# Editing an antibody Fv against a PadR domain

The target was a transcription regulator PadR N-terminal domain-containing protein from Bacilli: MTQKLTEMLKGVLEGLVLEIISHQETYGYEITKSLNTLGFTEVVEGTVYTILLRLEKDQLVTITKKPSEKGPMRKFYRLNAAGQTALTDFWTRWTFLTTQMTTIKQQLEATDHD

The starting Fv, numbered sequentially along each of its heavy (HC) and light (LC) chains, was: VH: QVQLQESGPGLVKPSETLSLTCTVSGFSVRKSHLHWVRQAPGKGLEWLGVIYRQGITKYNTPFTSRLTISVDTSKNQFSLKLSSVTAADTAVYYCAREVGLILAHWGQGTLVTVSS VL: EIVLTQSPDFQSVTPKEKVTITCRASQSIYNMLHWYQQKPDQSPKLLIKHASQLESGIPSRFSGSGSGTDFTLTINSLEAEDAATYYCQQSARLPLTFGQGTKLEIK

Modelled complex:
Amino acid sequence: MTQKLTEMLKGVLEGLVLEIISHQETYGYEITKSLNTLGFTEVVEGTVYTILLRLEKDQLVTITKKPSEKGPMRKFYRLNAAGQTALTDFWTRWTFLTTQMTTIKQQLEATDHD
Amino acid sequence: QVQLQESGPGLVKPSETLSLTCTVSGFSVRKSHLHWVRQAPGKGLEWLGVIYRQGITKYNTPFTSRLTISVDTSKNQFSLKLSSVTAADTAVYYCAREVGLILAHWGQGTLVTVSS
Amino acid sequence: EIVLTQSPDFQSVTPKEKVTITCRASQSIYNMLHWYQQKPDQSPKLLIKHASQLESGIPSRFSGSGSGTDFTLTINSLEAEDAATYYCQQSARLPLTFGQGTKLEIK
């Protein structure tokens, strides 16, 4: 169950991390906590950290180092213009994919005559 | 109950700056992606630009040097400034709210006439 | 920029007839095509989202179809209140673009 869900999430988690960042400047712990609260309870900080490194490498975020509420200096993330473009593109592809999956299932069920 | 209402001068002189405000209720400008669209009399709809919830703006190419979209979160408003206007900028101006990649909620529109 | 070309530009129609309006995109926009109705002196009103999804509160006589580059808005039994201008709009890429509009009038 957990491994199979993780495989399905690989293309989705980056988009969800971008969405969370788009609402306010934040950092890895808070992102992980948000995902867990929203029902993705198997997502751990290590996974989110890997995604954040990729967003940084791809220049989709602006990083500021500052104190967190819980002490040490942390990288805080904010979307830049390229990041907003990537987020919009993610939702466009997701909307198309989910619509097509529903359409395929419905069409095959509708043509299933004996 | 979601509402958007445009306001501003109905008459603007050529070469001056057109300035409009959209006052909203039922949602927060801080959490929203907000658009401006215009329609010249008897013509079709033209997208002007968007401001995303973290303040990133994108403008339609013809307007990149003249257009500014901004937000005032304390008043729950967003605004449009279009500089150096000509008669070609005469139009009904609409503010709109994006939901799920769609311009779902529109203001009533306000006519702005550019004339001396 | 993605150009949307509607057809026809204008149609005079009899009540109860079936009306078909087409929208062609200059490149694929997947299902990111939306239909709006605009009556005189009113703002555009969303009818169909994502090519085929009827917006809440819109009569079932309206339907949409298509994907990729070719899209259709259908009004199955035209009513007098459907006299308006109809626009397609794409949201796949910025700038957002609209078709030139299709005006429907009652004979």

All structures, and every verdict on binding, were computed rather than measured.

## The CDR-L1 contacts and the surrounding loops

The first variant was HC K31→R / LC A92→S. HC K31, in CDR-H1, had no lasting target contact, and LC A92, in CDR-L3, only grazed target T92. The pair was predicted to be neutral and was not kept. Neither new residue engaged the target steadily, which probably explains the result.

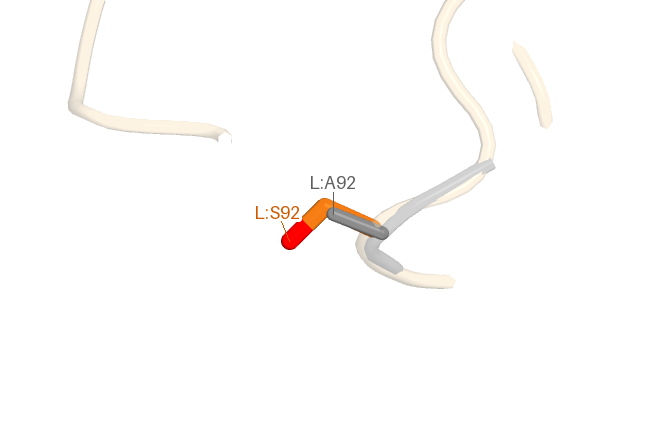
LC A92→S, with the old side chain gray and the new one orange; target residues, blue in other close-ups, are too distant to appear. In every panel, a dashed line is a polar contact in that particular model; the text goes by what most predictions agree on, which may be fewer bonds.

In HC Y52→N / LC N31→Y / LC H50→N, each edit replaced a contact residue. HC Y52 (CDR-H2) had rested against target Q84 and LC H50 (CDR-L2) against target T95, while LC N31 (CDR-L1) had touched target F96 and hydrogen-bonded to target T99. The variant scored far below the starting design. It could not be placed confidently on the target. Removing two rings and enlarging a small polar residue may have spoiled the fit, but no single edit could be blamed.

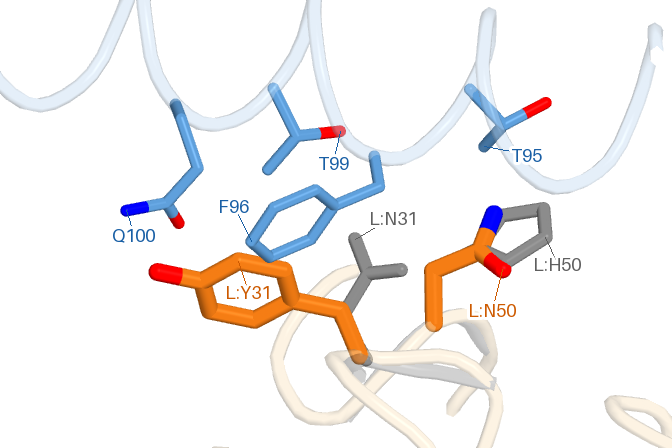
LC N31→Y / LC H50→N, laid onto the earlier design's pose beside target T95, F96, T99 and Q100.

Next came HC K31→R / LC M32→I. Of the old residues, only LC M32, in CDR-L1, met the target, at T92 and T95. Predicted binding hardly moved, and the starting design stayed. Isoleucine covered the same threonines, apparently an even trade between hydrophobic side chains.

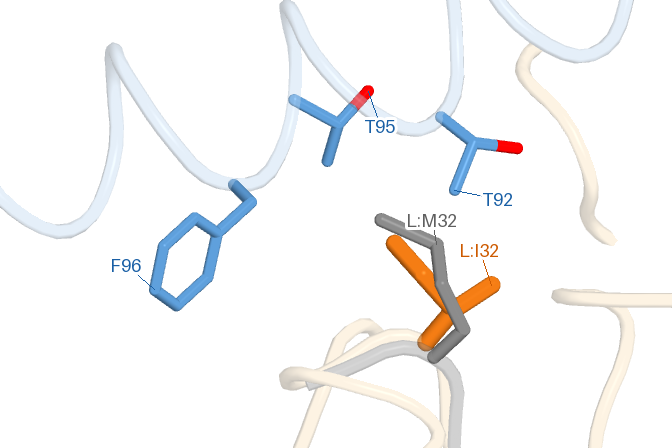
LC M32→I beside target T92, T95 and F96.

## Along the target helix from A81 to F96

HC K31→R / HC H33→Y / HC K58→M combined the non-contacting position 31 with two marginal ones. HC H33 (CDR-H1) had brushed target Q84, and HC K58 (CDR-H2) had just reached target A81 and T85. The modelled interface improved, making this the best design so far. HC Y33 hydrogen-bonded to target Q84, HC M58 lay against target A81 and Q84, and HC R31 found no steady partner. Tyrosine's longer reach and methionine's uncharged, flexible chain plausibly suited this helix, although their contributions were not separated.

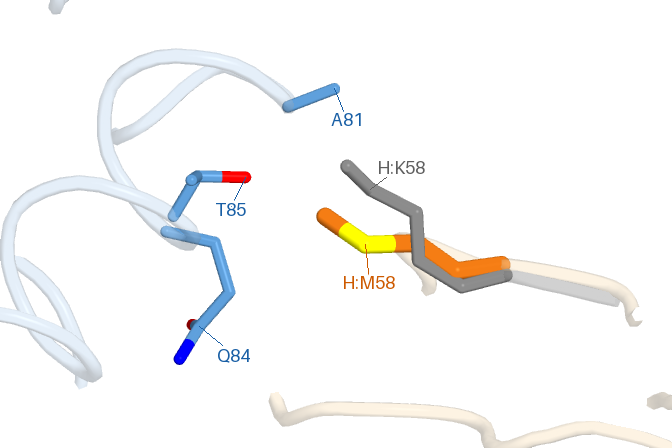
HC K58→M with target A81, Q84 and T85.

On that background came HC G100→N / LC M32→I. The glycine, in CDR-H3, had no stable contact, while the methionine still met target T92 and T95. A predicted gain followed, and both edits were carried forward. LC I32 retained both contacts and nearby LC Y30 now reached target T92, but HC N100 remained unengaged. Since the isoleucine had earlier been part of a neutral pair, the asparagine may have helped indirectly, or the new background may have mattered.

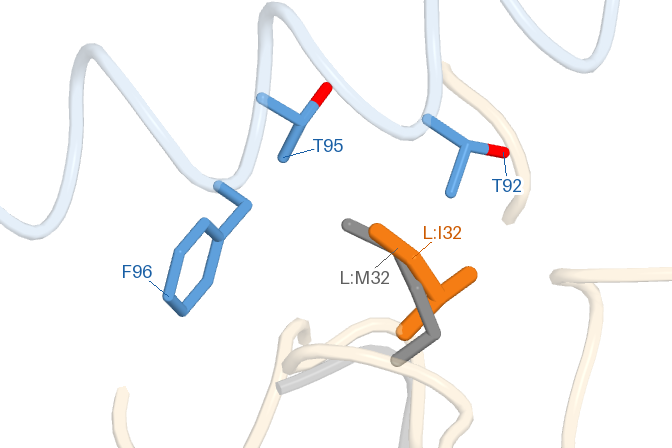
LC M32→I and the neighboring target residues T92, T95 and F96.

## The light chain around target T92

Three light-chain positions changed in LC Y30→F / LC A92→S / LC L96→Y. LC Y30 (CDR-L1) had leaned on target T92 and F96, LC A92 had skimmed target T88, D89 and T92, and LC L96 (CDR-L3) had no steady contact. The combination was predicted to be deleterious and was dropped. LC F30 preserved the ring's contacts, LC S92 formed a backbone hydrogen bond with target T92, and LC Y96 made no lasting contact. These interactions did not explain the loss.

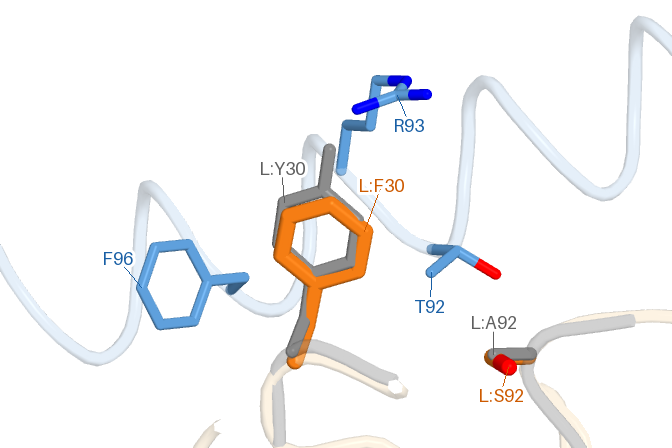
LC Y30→F / LC A92→S near target T92, R93 and F96.

LC Y30→F / LC A92→S replaced the same tyrosine and alanine beside target T92, leaving LC L96 alone. It scored level with the best design so far and was not adopted. The ring contacts and backbone hydrogen bond reappeared. The previous loss therefore traced to LC L96→Y, whose bulkier side chain may have disturbed packing within the antibody.

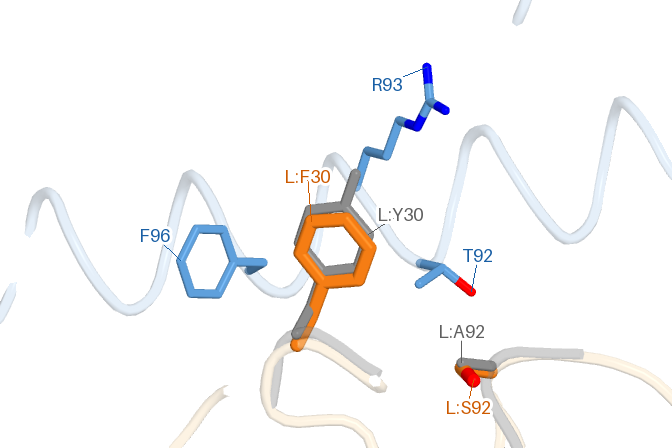
Target T92, R93 and F96 around LC Y30→F / LC A92→S.

Adjacent CDR-L3 residues were replaced in LC S91→N / LC A92→S. Both had lightly touched target T88 and T92, and the alanine also target D89. The modelled interface deteriorated, so neither edit was kept. LC N91 had no steady contact, and LC S92 only grazed the two threonines, without its hydrogen bond. The larger asparagine may have shifted the loop.

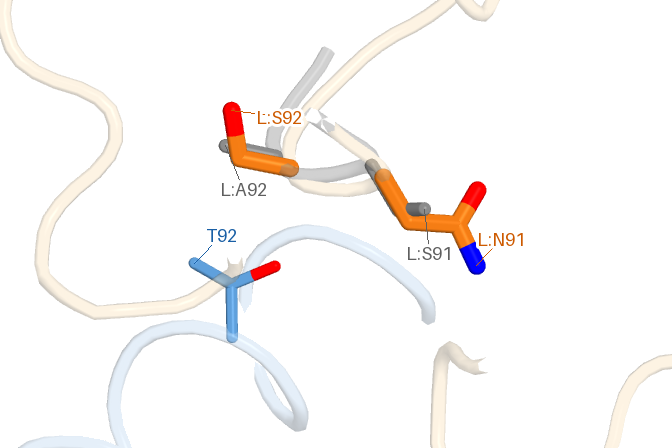
LC S91→N / LC A92→S beside target T92.

LC Y30→F / LC A92→S / LC L94→T joined the pair near target T92 with an edit at a CDR-L3 leucine that had no regular target contact. This variant scored above the best design so far and replaced it. LC F30 again met target T92 and F96, and LC S92 made its backbone hydrogen bond. Only LC T94 distinguished it from the neutral pair, yet that residue did not engage the target. An indirect effect on loop shape is possible, but the contacts offered no explanation.

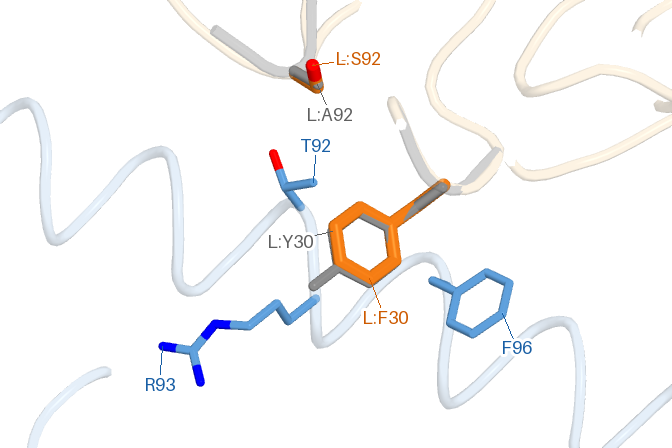
LC Y30→F / LC A92→S facing target T92, R93 and F96.

## Target E19 to H23 and the Q84 patch

HC Y33→V / HC R53→K / LC I32→L spanned the interface. HC Y33 had bonded to target Q84, and LC I32 had covered target T92 and T95. HC R53, in CDR-H2, had formed a salt bridge with target E19 while packing and hydrogen-bonding with target S22 and H23. The result was a large predicted loss, and the variant was discarded.

Lysine held on to target E19 and H23 but lost S22, valine missed target Q84, and leucine retained only target T92. HC Q54 picked up contacts with target H23 and the S22 backbone. Even conservative replacements alter reach and branching, and the lost interactions probably added up.

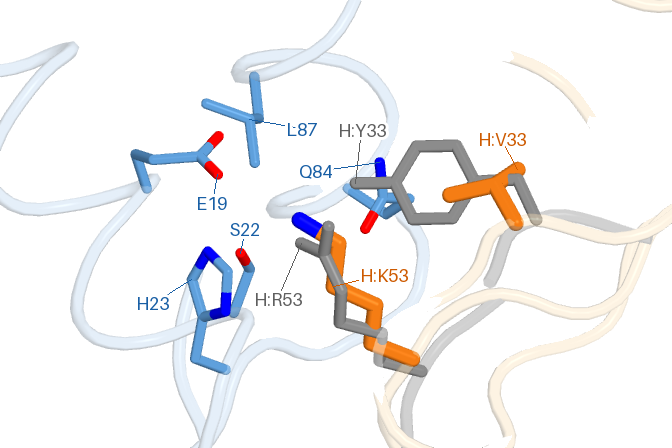
HC R53→K / HC Y33→V with target E19, S22, H23, Q84 and L87.

Before HC M58→D / LC F30→Y / LC S92→L, the methionine lay on target A81 and Q84, the phenylalanine on target T92 and F96, and the serine had its backbone bond with target T92. The variant scored below the best design so far. HC D58 lost steady contact, LC Y30 kept only target F96, and LC L92 exchanged the hydrogen bond for packing. A short, charged aspartate likely suited the patch poorly, though the light-chain edits could share responsibility.

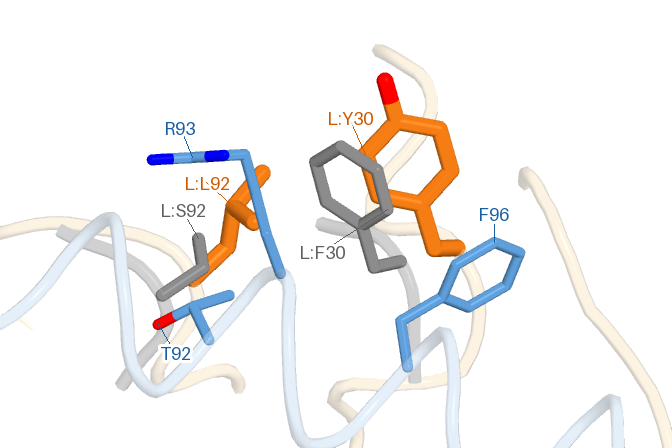
LC F30→Y / LC S92→L near target T92, R93 and F96.

HC Y33→T / LC S91→N replaced the tyrosine bonded to target Q84 and the serine brushing target T88 and T92. A predicted loss ruled it out. HC T33 made no steady contact, LC N91 kept only the faint ones, and HC R53 lost its hydrogen bond to target H23. Threonine, like valine, seemed too short to reach target Q84, although LC N91 had also appeared in an earlier loss.

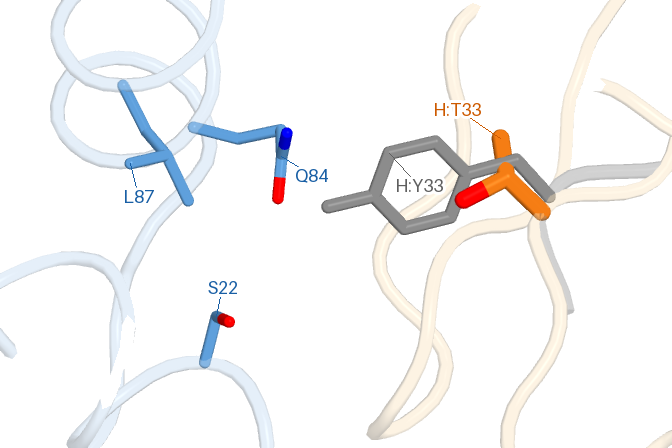
HC Y33→T with target S22, Q84 and L87.

## CDR-H2, CDR-H3 and the light-chain contacts

With HC Y52→I / LC S92→G, the edits fell on the ring against target Q84 and the serine bonded to target T92. The modelled interface deteriorated sharply, and the pair was rejected. No reliable binding arrangement emerged. Both variants lacking HC Y52 behaved this way, suggesting a need for its ring, though glycine could also have loosened CDR-L3.

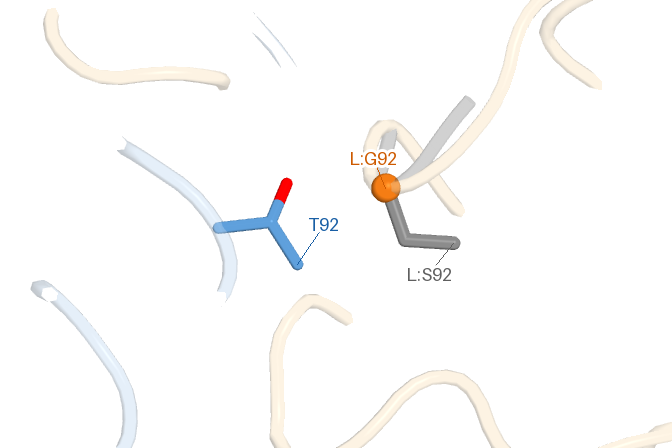
LC S92→G beside target T92.

HC E98→Q / LC S92→L removed the charge of a CDR-H3 glutamate with no steady target contact and again replaced the serine at target T92. The pair was predicted to be deleterious and was set aside. HC Q98 stayed unengaged, and leucine again packed without the hydrogen bond. LC F30 lost target T92, while LC Q53 gained a hydrogen bond to target T99. In both variants containing LC L92, the leucine may have crowded the CDR-L1 ring away from target T92.

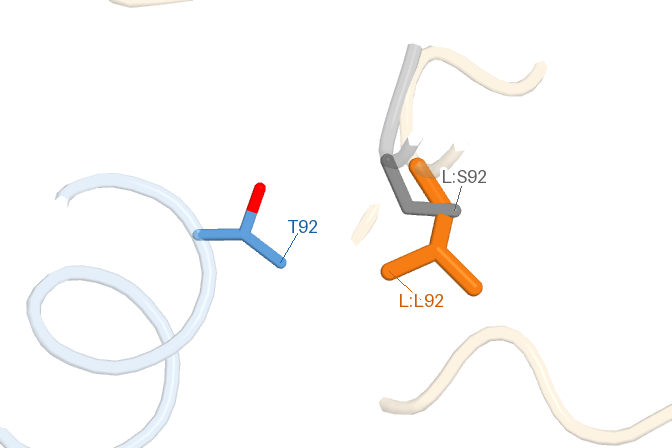
LC S92→L next to target T92.

HC R53→Q / LC N31→Y changed the arginine engaging target E19, S22 and H23 and the asparagine engaging target F96 and T99. It scored far below the best design so far. Glutamine still touched target S22 and H23 but lost the salt bridge and the hydrogen bond to S22. Tyrosine spread across target F96, T99 and Q100, bonding to Q100 instead of T99. The added surface apparently could not replace the original polar interactions, though neither edit was tested alone.

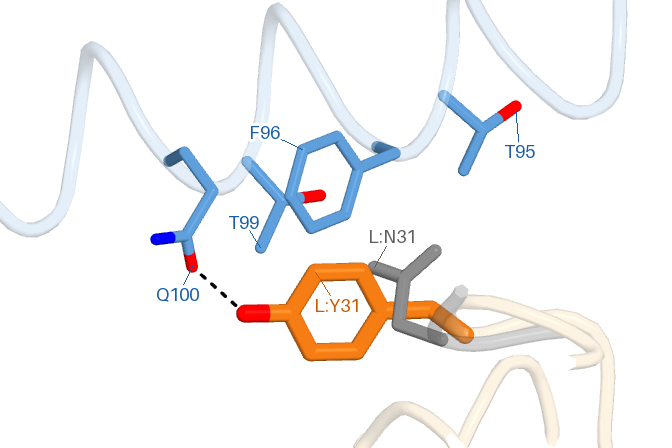
LC N31→Y among target T95, F96, T99 and Q100.

## The whole interface

The best design overall carried HC K31→R / HC H33→Y / HC K58→M / HC G100→N / LC Y30→F / LC M32→I / LC A92→S / LC L94→T. It scored far above the start, and its interface was predicted with moderate confidence.

Its sequence was: VH: QVQLQESGPGLVKPSETLSLTCTVSGFSVRRSYLHWVRQAPGKGLEWLGVIYRQGITMYNTPFTSRLTISVDTSKNQFSLKLSSVTAADTAVYYCAREVNLILAHWGQGTLVTVSS VL: EIVLTQSPDFQSVTPKEKVTITCRASQSIFNILHWYQQKPDQSPKLLIKHASQLESGIPSRFSGSGSGTDFTLTINSLEAEDAATYYCQQSSRTPLTFGQGTKLEIK

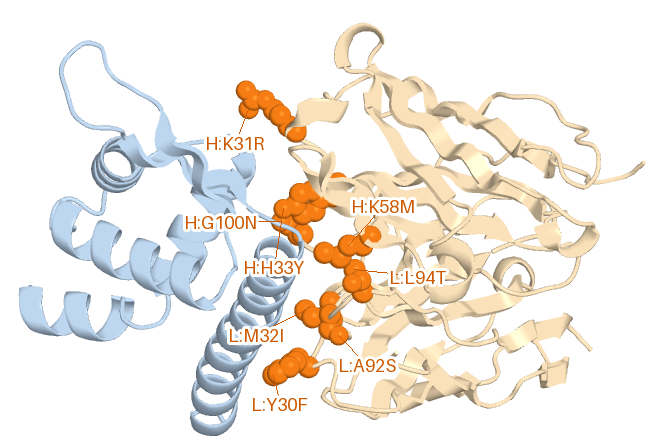
The final complex, with the target pale blue, the binder pale orange and side chains that differ from the start as orange spheres.

On the heavy chain, the predictions favored arginine at 53 to span target E19, S22 and H23, with tyrosines at 33 and 52 and methionine at 58 around target Q84. The unedited HC Q54 met target Q24 and R78, HC I56 covered target L79 to A81 and Q84, and HC L101 lay on target W91 and T92.

On the light chain, they favored an aromatic ring at 30 over target T92 and F96, asparagine at 31 bonding to target T99, and a hydrophobic residue at 32 reaching target T92 and T95. LC H50 also rested on target T95. Serines at LC 91 and 92 suited CDR-L3, as did threonine at LC 94 despite its lack of contact.

Although the evidence came mostly from combined edits, the predictions argued against shortening HC Y33, removing the HC Y52 ring, replacing HC R53, placing aspartate at HC 58, or adding bulk at LC 31, 91, 92 or 96.